# Substitutions in a nanobody against a bacterial DUF86 domain-containing protein

Target, a bacterial DUF86 domain-containing protein: MKSKGLIRRERIIEYLDNIERQLKDIRSIPISSKDFFLNRENSIQIKAIKYSLACAIQDITRISAHIASTLSLWKVRESEAEAILALAEEGIITKEFAEKIKGMPSFRNRIIHDYLPNEFDAEKLYESLQDLDDFKEFSRFVLDWISKMD

Starting nanobody, numbered sequentially along the chain: EVQLVESGGGVVQPGGSLRLSCAASGFTISSYIMYWYRQAAGIERELIASIGRTGSPSYVDSVKGRFTISRDNSENTMYLQMNSLRAEDTGLYYCARPKVSSVFVAYDNPGDMDYWGQGTLVTVSS

All structures and binding effects described here were computed, and only experiments could confirm them.

1. The first mutant combined S56H and S58Y in CDR2 and scored below the starting design. Nanobody S56 had hydrogen-bonded to target K34 and E123, while S58 had bonded to the backbone of target E119 and rested against E119 and F120. The mutant could not be placed reliably, so crowding by the two rings was only a possible explanation.

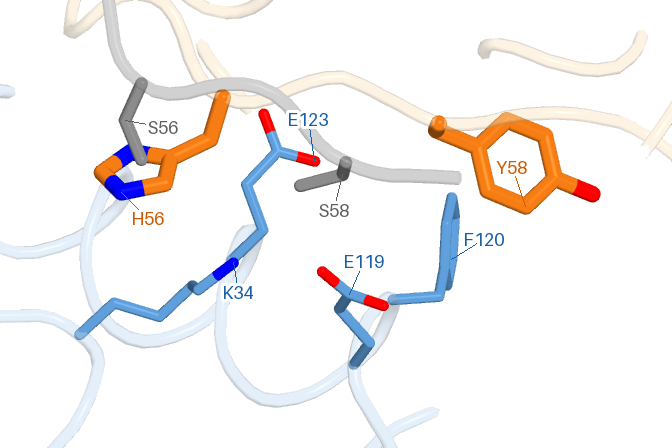
S56H and S58Y, with old side chains in gray, new ones in orange, and target K34, E119, F120 and E123 in blue. Throughout, dashed lines are the polar contacts of just the one model drawn; the text follows the consensus of the predictions, so the two can differ.

2. D108R in CDR3 scored level with the starting design and was not kept. Reversing the charge exchanged a salt bridge to target R110 for one to target D121 and added contact with F120. Losses elsewhere, including the hydrogen bond from nanobody Y107 to R110, may have offset any gain.

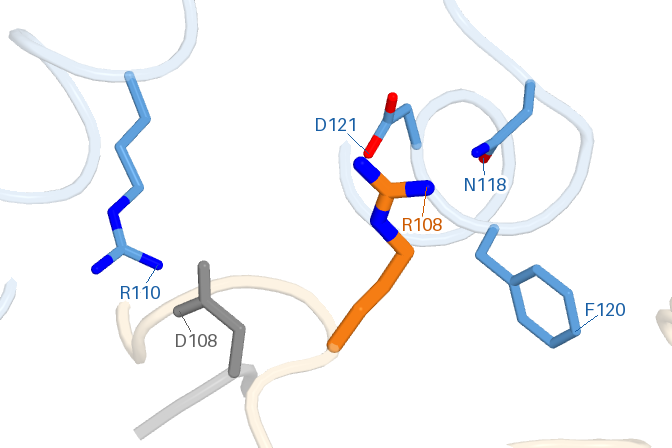
D108R beside target R110, N118, F120 and D121.

3. With R53S and S58F, the nanobody scored far below the starting design. Serine could not preserve the salt bridges from R53 to target E127 and D131, and phenylalanine lacked the hydroxyl that had bonded to the target E119 backbone. No dependable structure emerged to show which loss mattered more.

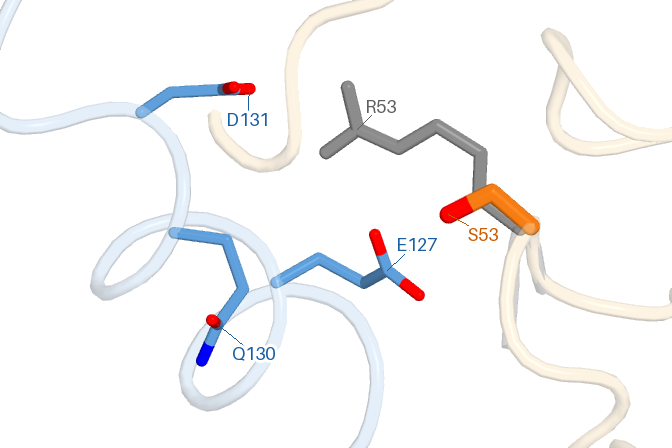
R53S laid onto the earlier design's pose, with target E127, Q130 and D131.

4. Pairing S58L with S102Y gave a mutant that scored far below the starting design. Both serines had hydrogen-bonded to the target backbone, S58 at E119 and S102 at K100. Larger side chains may not have fitted so near the main chain, but the modelled placement was too uncertain to tell.

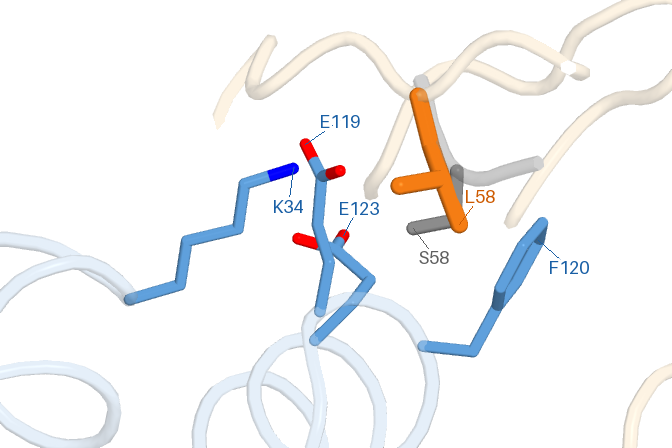
S58L near target K34, E119, F120 and E123.

5. The CDR2 substitutions S50I and R53S together scored above the starting design, and this mutant became the working design. I50 kept the contact with target F120 and also reached E123. S53 hydrogen-bonded to target E127 but gave up the salt bridges to E127 and D131. Elsewhere, nanobody Y107 gained a hydrogen bond to target N118, while V100 and V103 in CDR3 lost some contacts. Fuller packing by isoleucine may have outweighed the losses.

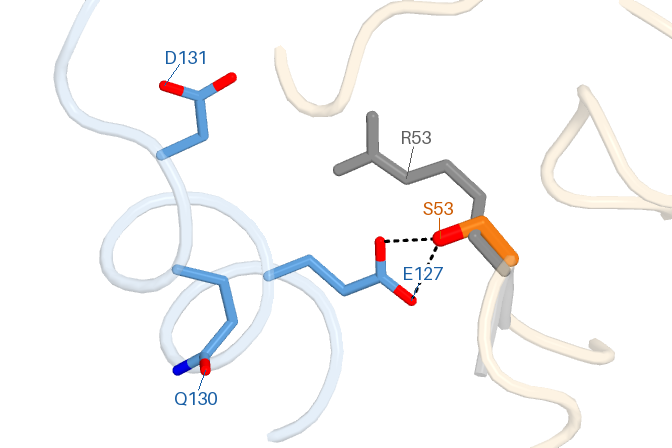
R53S with target E127, Q130 and D131.

6. A mutant carrying F104Y and D112S in CDR3 scored above the working design, and both substitutions were retained. Like phenylalanine, Y104 lay against target G103, M104 and F107, and it also touched I101. Nanobody position 112 made no lasting target contact before or after. The contacts therefore suggested a better fit for tyrosine, although neither substitution was tested alone.

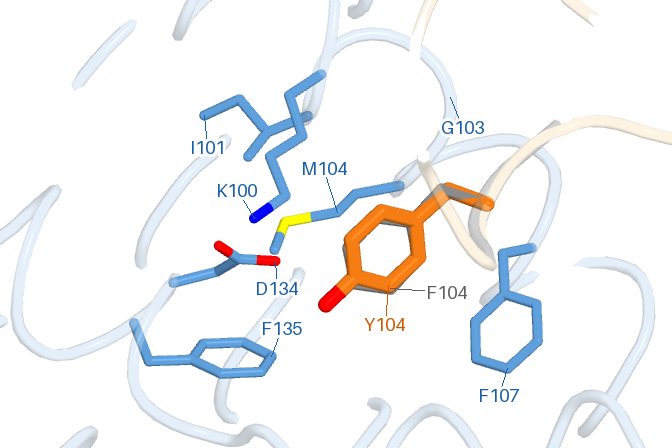
F104Y among target I101, G103, M104, F107 and D134.

7. V103P in CDR3 scored above the working design and was carried forward. Proline kept valine's packing against target E127 and S128, though not its backbone hydrogen bond to K124. Nanobody Y35 gained contact with K124, and S56 bonded to target K34. Because proline restricts backbone motion, it may have steadied the loop in a suitable shape.

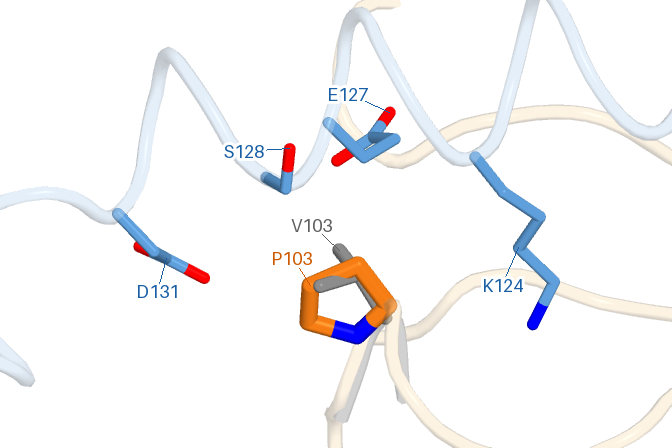
V103P next to target K124, E127, S128 and D131.

8. S53R, a return to the starting residue, scored above the working design and was adopted. Serine had offered only hydrogen bonds to target E127, whereas arginine also lay along it and formed salt bridges with E127 and D131. Nanobody Y104 gained a hydrogen bond to target D134 as well. A long, positive side chain appeared to suit this acidic patch, suggesting that mutant 5 had advanced despite its serine.

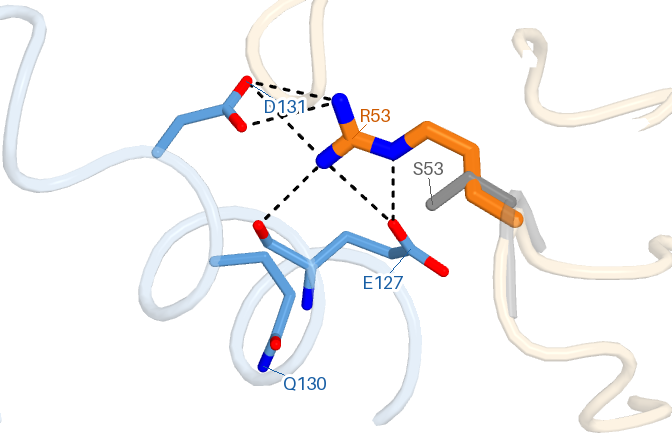
S53R facing target E127, Q130 and D131.

9. R53N with D108Y scored below the working design. N53 made no stable contact where arginine had paired with target E127 and D131. Y108 still touched target R110 but could not form aspartate's salt bridge. Removing charge pairs at both sites was a plausible cause, though their shares could not be separated.

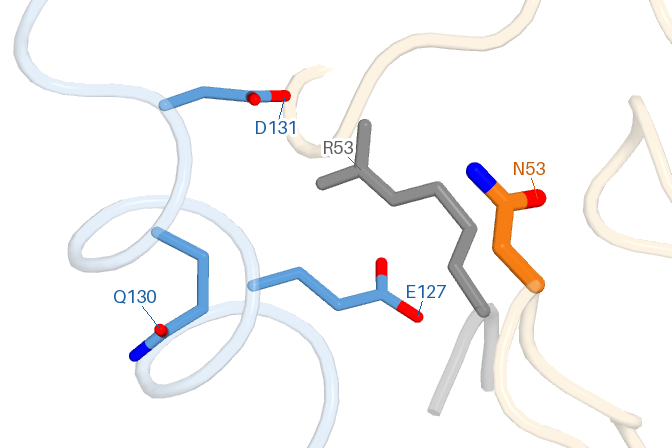
R53N with target E127, Q130 and D131.

10. Introducing Y59F in CDR2 and S101R in CDR3 produced a mutant that scored below the working design. Residue 59 kept its backbone hydrogen bond to target E119, and residue 101 only grazed target K100 in either form. The contacts did not explain the decline.

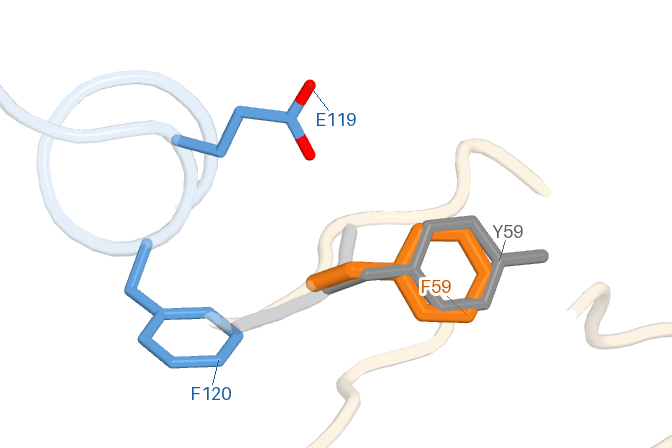
Y59F beside target E119 and F120.

11. S58A scored about even with the working design, which kept its serine. That residue had hydrogen-bonded to target K34, E123 and the E119 backbone. Alanine lost these bonds but nestled against E119, F120 and E123, suggesting that small size mattered more here than the hydroxyl.

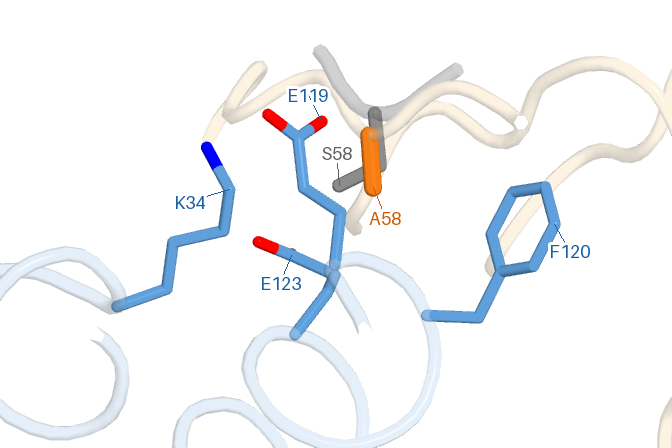
S58A among target K34, E119, F120 and E123.

12. The mutant with R53F and V105Y scored far below the working design. F53 still leaned on target E127 but had none of arginine's salt bridges or hydrogen bonds. In CDR3, residue 105 exchanged a backbone hydrogen bond to target K124 for a bond to the target E99 backbone and contact with K102. These new interactions apparently could not replace the old ones.

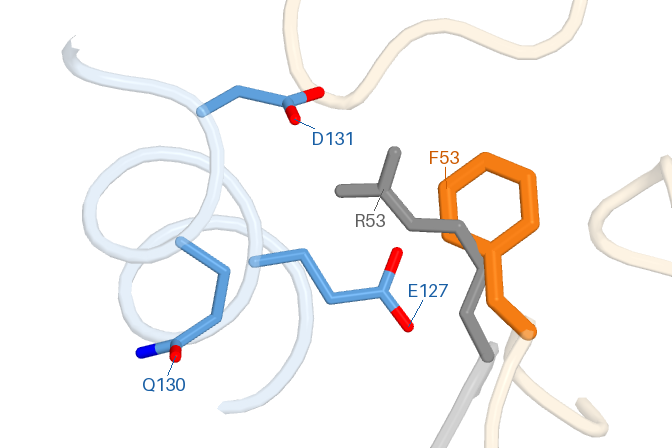
R53F near target E127, Q130 and D131.

13. On its own, S58I scored far below the working design. Isoleucine touched target E119 and F120 without serine's hydrogen bonds. Nanobody I33, Y35 and L47 also lost their respective contacts with target E127, K124 and F120. Since alanine had shed the same serine bonds at no clear cost, the bulky branched side chain was the likelier problem.

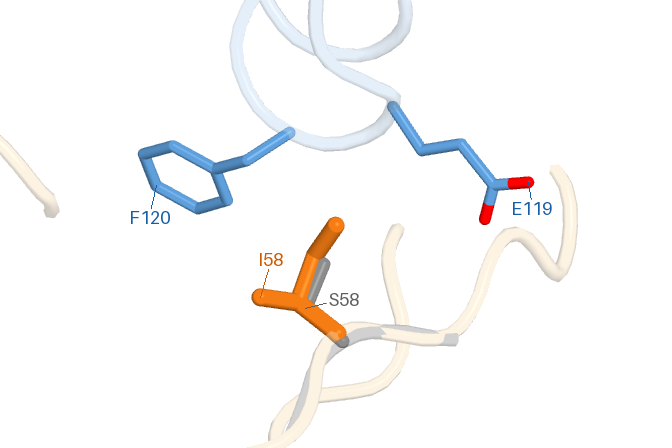
S58I with target E119 and F120, the old binder laid onto the new pose.

14. Combined, I29F in CDR1 and S58G scored below the working design. Neither residue at position 29 consistently reached the target. Glycine lost serine's hydrogen bonds and only brushed target E119 and F120, although nanobody I50 and G52 gained contacts with target E123. Glycine may have been too small or flexible, but an indirect effect of I29F remained possible.

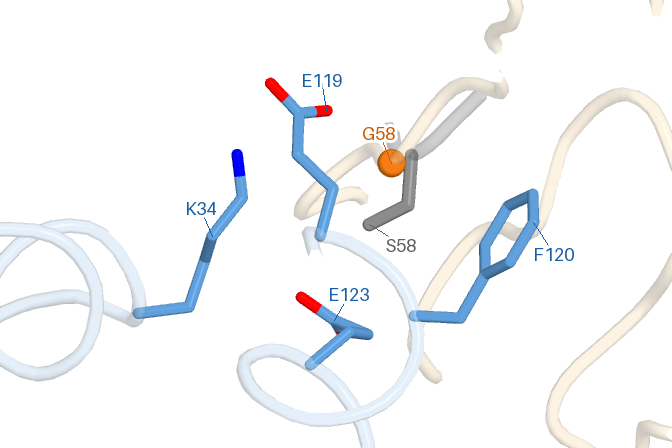
S58G beside target K34, E119, F120 and E123.

15. Y59H together with Y104L scored far below the working design. H59 lacked the earlier backbone hydrogen bond to target E119, and nanobody S58 and K64 also lost contacts with that residue. L104 still touched target M104 and F107 and reached S128, but gave up I101, G103 and the hydrogen bond to D134. Both CDR2 and CDR3 were thus disturbed.

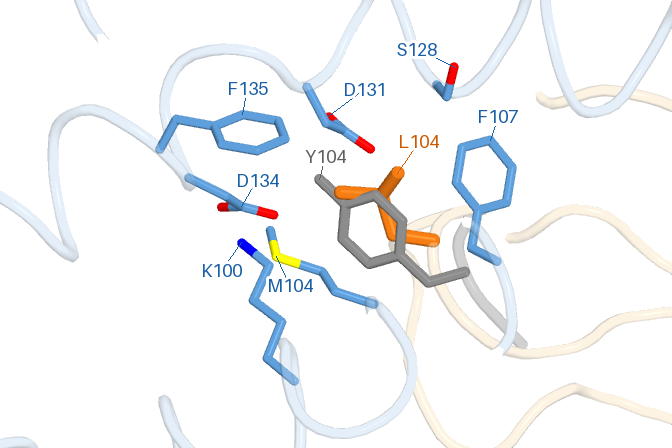
Y104L with target K100, M104, F107, S128 and D134.

16. Made alone, Y104L also scored far below the working design. Leucine again met target M104, F107 and S128 while losing I101, G103 and D134, so a large drop did not require Y59H. Hydrophobicity seemed insufficient at this site, which probably favored the broad, flat face of an aromatic ring.

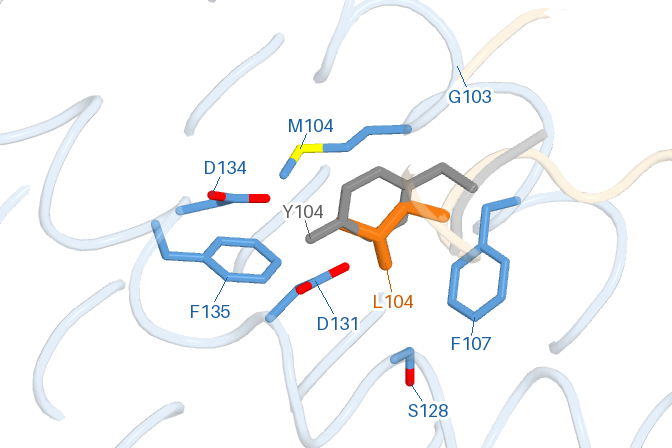
Y104L among target G103, M104, F107, S128 and D134.

17. The adjacent substitutions P57N and S58R scored far below the working design. N57 lost proline's backbone hydrogen bond to target K34. R58 touched target F120 but lost serine's hydrogen bonds and brought its positive charge close to target R110. The nanobody shifted on the target, perhaps through some mix of crowding, repulsion and a looser loop.

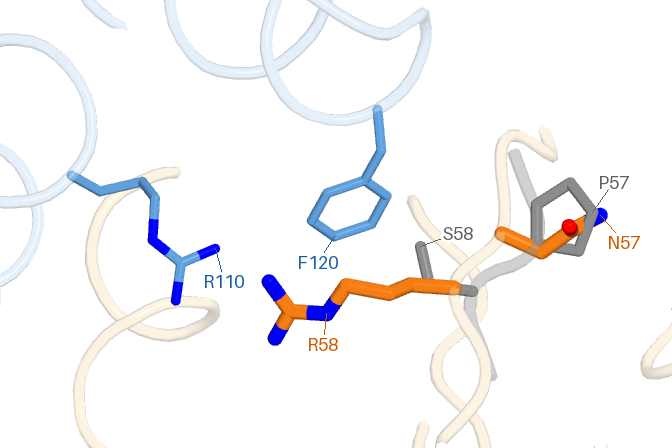
S58R and P57N with target R110 and F120, the old binder laid onto the new pose.

The best design was mutant 8, which scored far above the starting design and had a confidently predicted interface. It carried S50I, V103P, F104Y and D112S, with the starting arginine back at position 53.

Final nanobody: EVQLVESGGGVVQPGGSLRLSCAASGFTISSYIMYWYRQAAGIERELIAIIGRTGSPSYVDSVKGRFTISRDNSENTMYLQMNSLRAEDTGLYYCARPKVSSPYVAYDNPGSMDYWGQGTLVTVSS

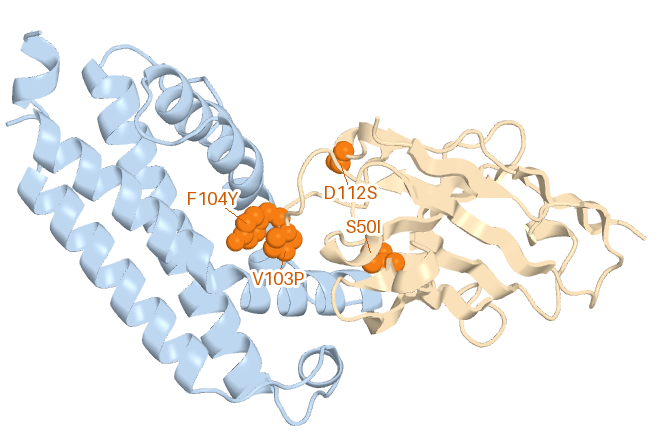
The final complex, with the target pale blue, the nanobody pale orange and side chains that differ from the start as orange spheres.

For this largely helical site, the predictions favored an aromatic ring at nanobody position 104, with tyrosine covering target I101, G103, M104 and F107 and bonding to D134. They preferred proline to valine at neighboring position 103, and arginine at 53 opposite target E127 and D131. Around target F120, the best model gathered nanobody L47, I50, V60 and Y107, though I50 was never assessed alone. Y107 and D108 in CDR3 also engaged target R110, while arginine at 108 was tolerated. Position 58 was best kept small, as serine or alanine, close against target E119 and F120.

The predictions argued most directly against leucine at 104 and isoleucine at 58. Paired substitutions also cautioned against other large residues or glycine at 58, and against replacing R53 with asparagine or phenylalanine.